# Substitutions in a minibinder against a bacterial SMC domain protein

The target was a bacterial SMC domain protein, of which the sequence used may represent a single domain.

Target sequence: MNDSSKNQLSKVMIKGFKSIEKCELELTSLNVFIGCNGSGKSNFINFFQMVRQILAKNFQSYVSKQGGPDALLYFGRKRTRQLQAEISFINSGYCFALEPTHDNRMMFTNESYCNDSDSHCIAKGHFESKVPTGIKTPIDPLIVSEIKK

The site comprised a largely hydrophobic β-strand, its flanking loops, the helix that follows it and a segment near the target's C-terminus. The starting design, a 94-residue minibinder, paired its fifth and seventh strands with that target strand through backbone hydrogen bonds.

Starting binder sequence: EESMDLTVPDGGQTVRVTVTKLPEPRRVRVTTVVFEDGVEIDRFVEEIEIGPEENGLPYLVDFKSSDAAMRSANFRVGDLDLDVLVMVLPNPNN

In silico complex, binder last:
Amino acid sequence: MNDSSKNQLSKVMIKGFKSIEKCELELTSLNVFIGCNGSGKSNFINFFQMVRQILAKNFQSYVSKQGGPDALLYFGRKRTRQLQAEISFINSGYCFALEPTHDNRMMFTNESYCNDSDSHCIAKGHFESKVPTGIKTPIDPLIVSEIKK
Amino acid sequence: EESMDLTVPDGGQTVRVTVTKLPEPRRVRVTTVVFEDGVEIDRFVEEIEIGPEENGLPYLVDFKSSDAAMRSANFRVGDLDLDVLVMVLPNPNN
Repeated sequence: MNDSSKNQLSKVMIKGFKSIEKCELELTSLNVFIGCNGSGKSNFINFFQMVRQILAKNFQSYVSKQGGPDALLYFGRKRTRQLQAEISFINSGYCFALEPTHDNRMMFTNESYCNDSDSHCIAKGHFESKVPTGIKTPIDPLIVSEIKK
Repeated sequence: EESMDLTVPDGGQTVRVTVTKLPEPRRVRVTTVVFEDGVEIDRFVEEIEIGPEENGLPYLVDFKSSDAAMRSANFRVGDLDLDVLVMVLPNPNN
């Protein structure tokens, strides 16, 4: 298999997620991230684990396990009203925006992706990703993830 | 100084990241070495200043794995308490 499954991640933008107010990172085959932190966890591993749960249609369970929208939003929902992300591949991109709801869930206010010359809104106002299941994505190869201390 | 290894699936490859405190305040040396079957095949060295934002250091390495791998650790280097993440992404086979 040497088609879309080899569309490597090239850039990620994260805004309003946990301790990240805004971050833009260019990605290659090997990336080393380093920062001053007291948490003991990498925000980037947590972010990609969230994206995996989103694409697995298990996002609301993930939100609940994290402790609700305030645990996911930069300084909580009173400070940060929207979590935004852009995940860019060589030939495409995946974008979403999430906002907390009154019933303590996170709603997609936008889910979209781009091909070479087009931008496609996938959906708005939903709670689980509308990316079709059973189709391989460039995120699927993130099978091995571990956190060590 | 502290270091961690990330074993890459398939291909006998390992990435080692070492962070060494430099004499200047908040400055460190980040040494990233890639091994294949115990033999060093790539080495990258950066000297950076640790600020409030995280630093990203991208490198091009020809990994054999079709799967991603990542590992994080907390490093204590001098008076700095650091989060370090190593991320290996699948290489396109073109």

All structures and all gains or losses in binding were computational predictions, untested by experiment. Each variant was made from the best design so far, termed the parent, and compared with it. Substitutions always refer to the binder.

## N55H/G56L/P58Q

In binder strand 5, Asn55 paired with the backbone of target Ile34, Gly56 grazed target Val32 and Phe33, and Pro58 rested on target Thr28. Replacing all three gave a predicted gain, and the variant became the parent.

His55 kept the backbone pairing, and Leu56 packed against target Leu25, Asn31 and Phe33. Gln58 added hydrogen bonds to the target's Asn31 and Glu26 backbone. The binder's unchanged Glu54 also formed hydrogen bonds to the backbone of target Phe44 and Ile45. Both packing and polar contacts may have contributed, but no substitution could be credited alone.

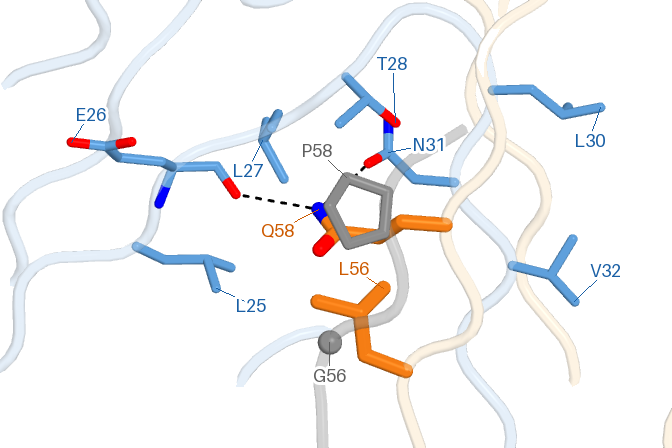
P58Q and G56L beside target Leu25, Glu26, Thr28 and Asn31, with old side chains in gray, new ones in orange and target residues in blue. Throughout, dashed lines are the polar contacts of just the one model drawn; the discussion ignores those that don't recur across predictions.

## L56G/M70E

Binder Leu56 lay against target Leu25, Asn31 and Phe33. Met70, in strand 6, contacted target Phe48 and Arg52 and paired with the backbone of target Val144 and Glu146. The modelled interaction became weaker.

Gly56 and Glu70 made only marginal contact, and binder Gln58 lost its hydrogen bonds. Glutamate formed no salt bridge with target Arg52 and probably suited the aromatic Phe48 less well than methionine, although the glycine may also have loosened strand 5.

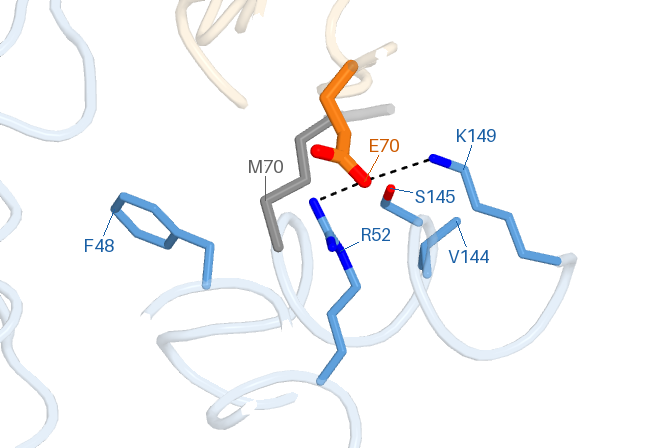
M70E with target Phe48, Arg52, Val144 and Ser145.

## E54T/H55T

From a binder loop, Glu54 touched target Ser42 and Phe44 and hydrogen-bonded to the backbone of target Phe44 and Ile45, while His55 paired with target Ile34. Threonine at both positions produced a predicted loss.

Thr55 preserved the pairing, but Thr54 lay against target Phe33 and Ile34 instead of the helix. A carboxylate suits the exposed backbone amides at the start of a helix, so losing this cap was the likely cost.

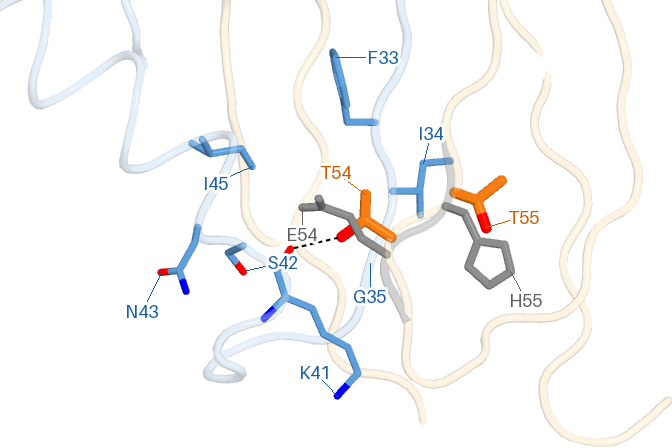
E54T and H55T near target Phe33, Ile34, Ser42 and Ile45.

## L56N/N91S

Binder Leu56 contacted target Leu25, Asn31 and Phe33, whereas Asn91, near the binder's C-terminus, only brushed target Lys6. Predicted binding was essentially unchanged, and the parent was retained.

Asn56 still packed against target Phe33, and Ser91 made glancing contact with target Leu9 and Ile90. The broader hydrophobic packing of leucine therefore appeared dispensable.

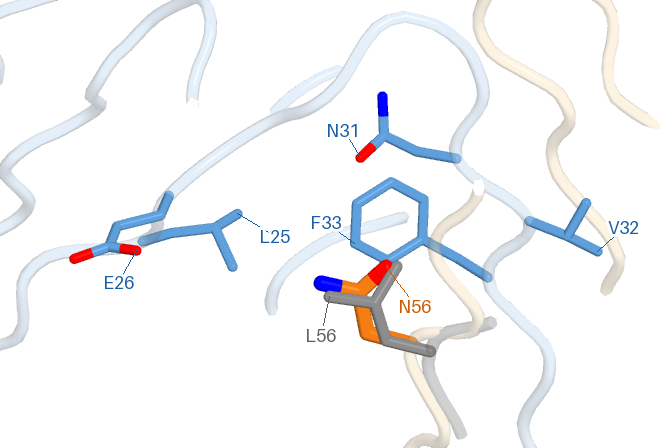
L56N with target Leu25, Asn31 and Phe33.

## I50F/R71K/M87N

Binder loop residue Ile50 grazed target Ile34 and Cys36, and Arg71 in strand 6 formed a salt bridge with target Glu146. Met87, in strand 7, paired with target Asn31 and touched target Phe48. The variant showed neither a predicted gain nor a loss and was set aside.

Phe50 covered target Ile34, Gly35 and Cys36, while Lys71 had no persistent contact. Asn87 kept its backbone pairing and exchanged the Phe48 contact for a further hydrogen bond to target Asn31. These effects may have cancelled, or each may have been small.

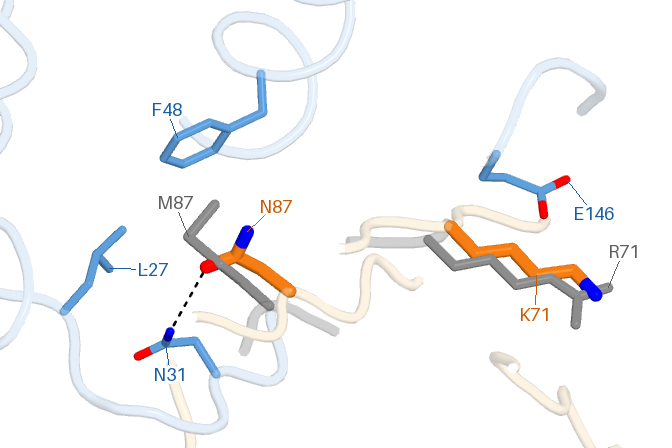
M87N and R71K with target Leu27, Asn31, Phe48 and Glu146.

## V30R/E54K

Val30, in binder strand 3, packed against target Ile34, and binder Glu54 engaged the start of the target helix. Introducing positive charges at both sites weakened the modelled interaction.

Arg30 contacted target Val32 instead, and Lys54 only skimmed target Ile34, Gly35 and Ser42. A lysine side chain cannot accept hydrogen bonds from backbone amides, a plausible reason for the loss, though Arg30 may have shared in it.

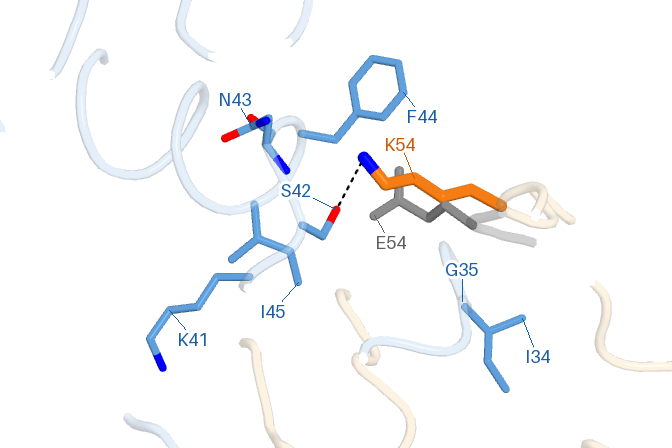
E54K beside target Ile34, Gly35 and Lys41 through Ile45.

## V17L/E54Q/L85Y

Val17, in binder strand 2, touched target Val32, and Glu54 bonded to the target helix. Leu85, in strand 7, paired with target Phe33 and packed against it and target Ile45. The outcome was a predicted loss.

Leu17 and Tyr85 kept the earlier contacts, with Tyr85 also reaching target Phe48, which binder Met70 no longer touched. Gln54 remained against target Phe44 but lacked the hydrogen bonds. This suggested that glutamate's charge mattered as well as its shape, although crowding by the tyrosine was also possible.

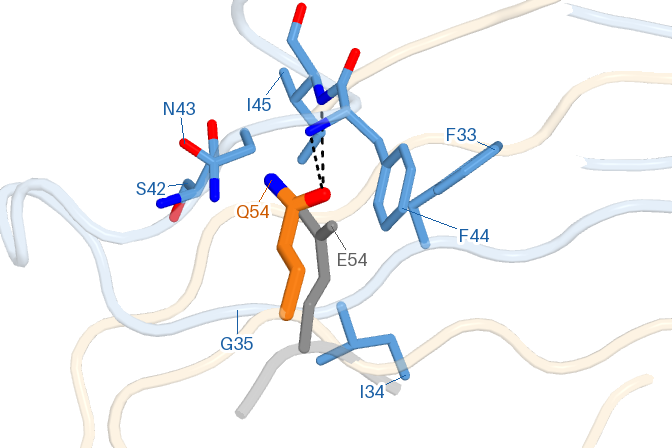
E54Q with target Ser42, Asn43, Phe44 and Ile45.

## T32Y/Q58H/L89Y

Thr32, in binder strand 3, lightly touched target Leu30 and Val32, and Gln58 hydrogen-bonded to target Glu26 and Asn31. Binder loop residue Leu89 contacted target Leu27 and paired with target Ser29. The modelled interaction stayed about as strong, so the parent stood.

Tyr32 packed against target Val32, and His58 kept its neighbours without the hydrogen bonds. Tyr89 reached the target's Leu9, Phe89, Pro141 and Leu142 and bonded to its Pro138 backbone. Binder Glu54 lost part of its hold on the helix, perhaps offsetting the added packing.

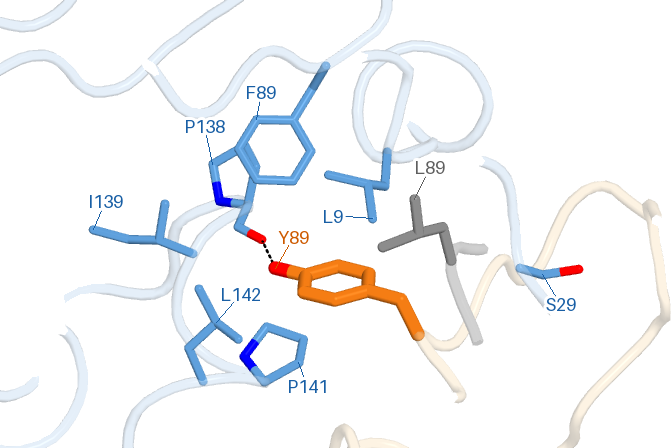
L89Y among target Leu9, Phe89, Pro138, Pro141 and Leu142.

## E54T/Q58T/P92E

Binder Glu54 bonded to the target helix and Gln58 to target Glu26 and Asn31, while Pro92, in the binder's tail, rested on target Ile90. Together the substitutions led to a predicted loss.

Thr54 touched target Phe33 and hydrogen-bonded to target Ser39. Thr58 retained only the contact with target Thr28, and Glu92 lay against target Lys6. The new bonds to the target loop apparently did not make up for those given up at binder positions 54 and 58.

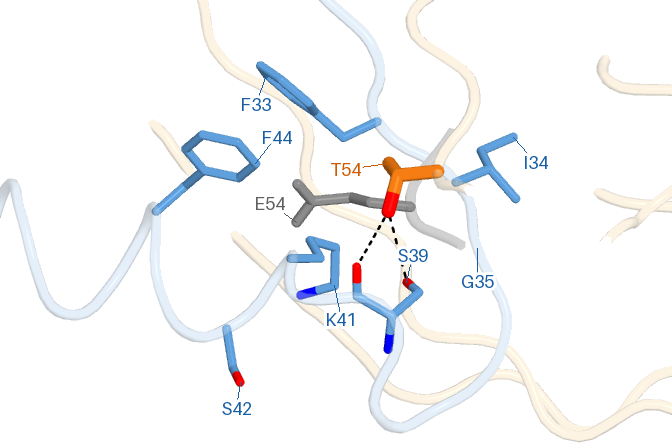
E54T near target Phe33, Ser39, Ser42 and Phe44.

## V34Y/A68Y

Val34, in binder strand 3, scarcely reached target Leu30, and binder loop residue Ala68 sat against target Pro141. Tyrosine at both positions made no appreciable difference to predicted binding, and neither was kept.

Tyr34 found no stable partner. Tyr68 packed against target Pro141 and Leu142 and hydrogen-bonded to their backbone. The contacts did not explain why these additions brought no benefit.

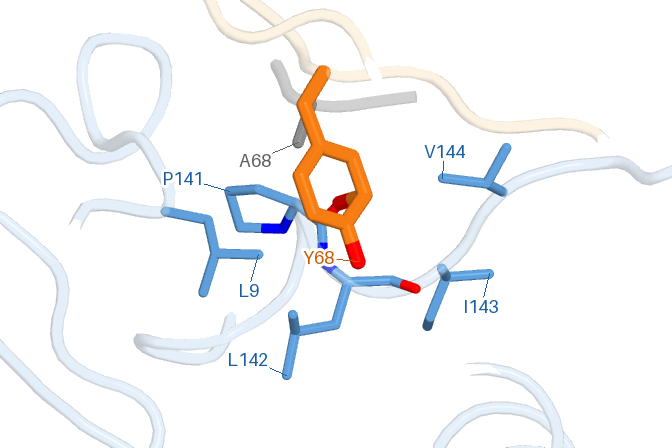
A68Y with target Leu9 and Pro141 through Val144.

## E54K/H55M

Binder Glu54 met the first turn of the target helix, and its neighbour His55 paired with target Ile34. With lysine and methionine in their places, the modelled interaction grew weaker.

Met55 maintained the pairing, as asparagine, histidine and threonine had. Lys54 made only faint contact with target Ile34, Gly35 and Ser39, again pointing to the missing helix cap as the likely cause.

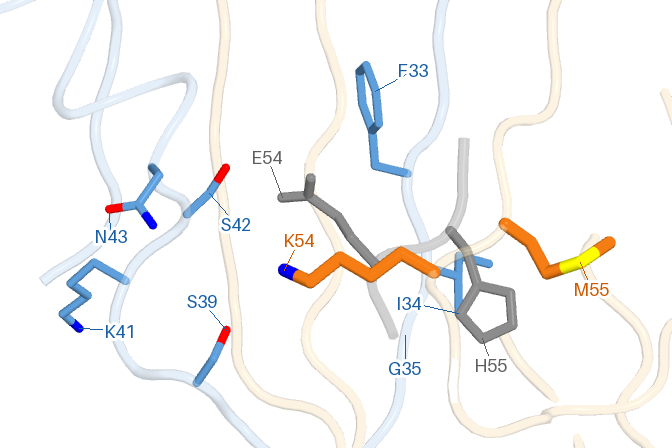
E54K and H55M beside target Ile34, Gly35, Ser39 and Ser42.

## E49R/E54P/L60P

Glu49, in binder strand 4, had no lasting target contact. Glu54 bonded to the target helix, and Leu60, in the loop after strand 5, lay on target Thr28. A predicted loss followed.

Arg49 likewise made no lasting contact, Pro54 only grazed target Ile34 and Gly35, and Pro60 hardly met target Ser29. Proline offers no side-chain acceptor for the helix amides, and its rigidity may also have distorted either loop.

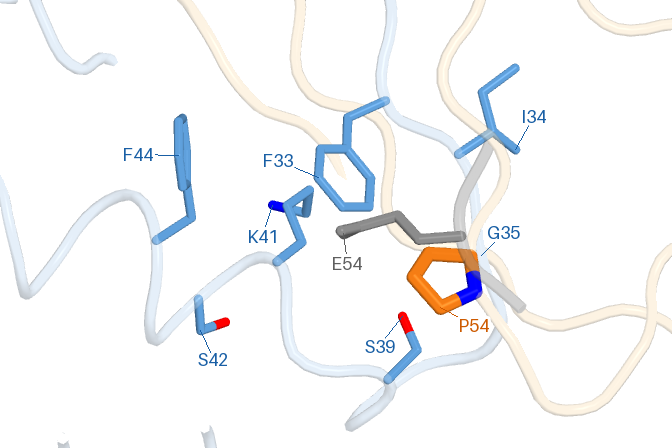
E54P with target Ile34, Gly35, Ser42 and Phe44.

## I48L/R76K

Ile48, in binder strand 4, made slight contact with target Ile34, and Arg76, in strand 6, had no consistent partner on the target. The modelled interaction became stronger, and this variant replaced the parent.

Leu48 and Lys76 were as peripheral as their predecessors, so their own contacts did not explain the gain. In the new parent, binder Glu54 also bonded to the backbone of target Asn43, and binder Glu53 formed a salt bridge with target Lys41. An indirect adjustment of that loop was one possible cause.

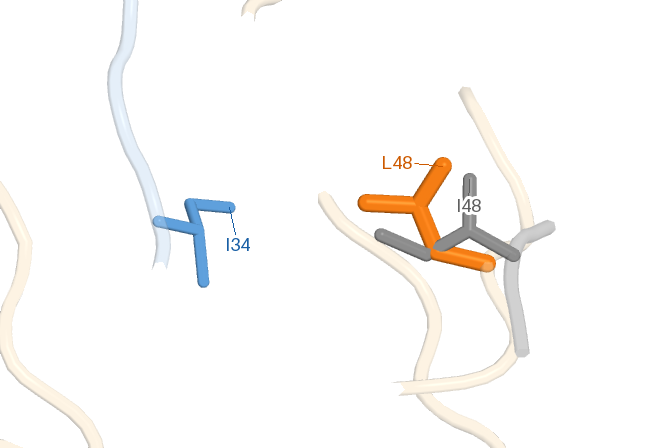
I48L next to target Ile34.

## L56Y/A68V/L85F

In this parent, binder Leu56 touched target Phe33, Ala68 touched target Pro141, and Leu85 packed against target Phe33 and Ile45. Enlarging all three side chains resulted in a predicted loss.

Tyr56 contacted target Leu25, Phe33 and Phe44, Val68 sat only loosely by target Pro141, and Phe85 gained no partners. Binder Glu54 lost its packing on target Phe44 and its bond to target Ile45, and the Glu53 salt bridge disappeared. The extra bulk may have displaced this acidic loop.

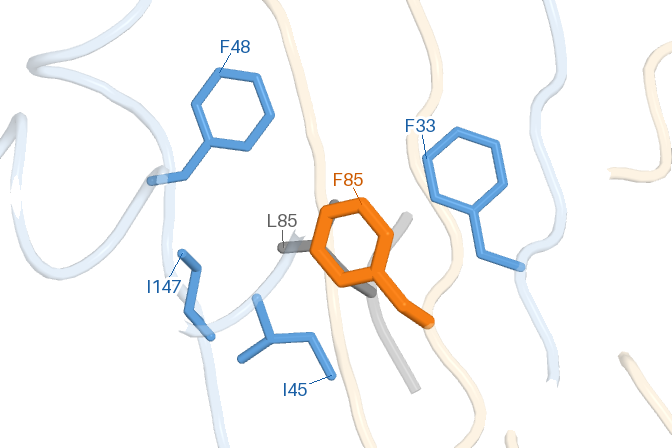
L85F with target Phe33, Ile45, Phe48 and Ile147.

## E54Y/V61H/L82M

Binder Glu54 hydrogen-bonded to the backbone of target Asn43, Phe44 and Ile45. Loop residue Val61 contacted target Ser29 and Leu30, and Leu82, in strand 7, lay against target Ile34. The variant was predicted to bind more weakly.

Tyr54 packed against target Ile34, Gly35, Ser42 and Ile45 without hydrogen bonding. His61 lost the contact with target Leu30, while Met82 added one with target Gly35. Aromatic packing seemed unable to replace the cap, although the loss at Leu30 may also have mattered.

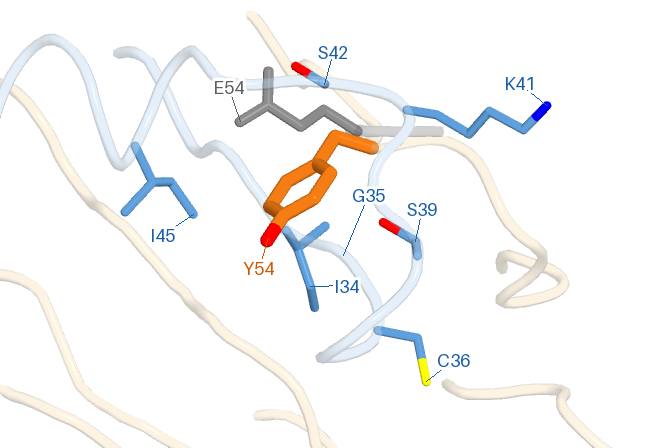
E54Y among target Ile34, Gly35, Ser42 and Ile45.

## The final design and the target's preferences

The best design carried I48L/N55H/G56L/P58Q/R76K. It showed a large predicted gain over the starting binder, and its interface was modelled with confidence.

Final binder sequence: EESMDLTVPDGGQTVRVTVTKLPEPRRVRVTTVVFEDGVEIDRFVEELEIGPEEHLLQYLVDFKSSDAAMRSANFKVGDLDLDVLVMVLPNPNN

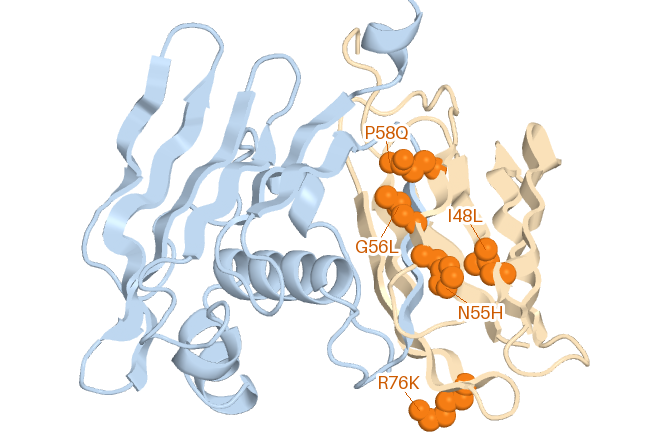
The final complex, with the target in pale blue, the binder in pale orange and side chains that differ from the start as orange spheres.

The predictions favored a binder that paired its backbone with the target from Ser29 to Asn37, using positions 55, 57 and 59 along with 81, 83, 85, 87 and 89. Hydrophobic side chains surrounded this pairing. Binder Val15, Tyr59, Val61 and Phe63 covered target Leu30, binder Val30, Leu82 and Val84 covered target Ile34, and binder Leu56 and Leu85 met target Phe33.

The clearest side-chain preference was for glutamate at binder position 54, apparently capping the target helix at Asn43 to Ile45. Every variant with threonine, lysine, glutamine, proline or tyrosine there gave a predicted loss, although each carried other substitutions. More tentatively, the predictions favored a medium-sized residue at 56, glutamine or histidine at 58, methionine at 70 against target Phe48, and the combination of Leu48 and Lys76.

Changes to avoid, on this evidence, were removing the Glu54 carboxylate and, less certainly, placing a charge at 70 or aromatic bulk at 56 or 85. Variants with aromatic residues at binder positions 32, 50, 68 or 89 added contacts without a predicted gain.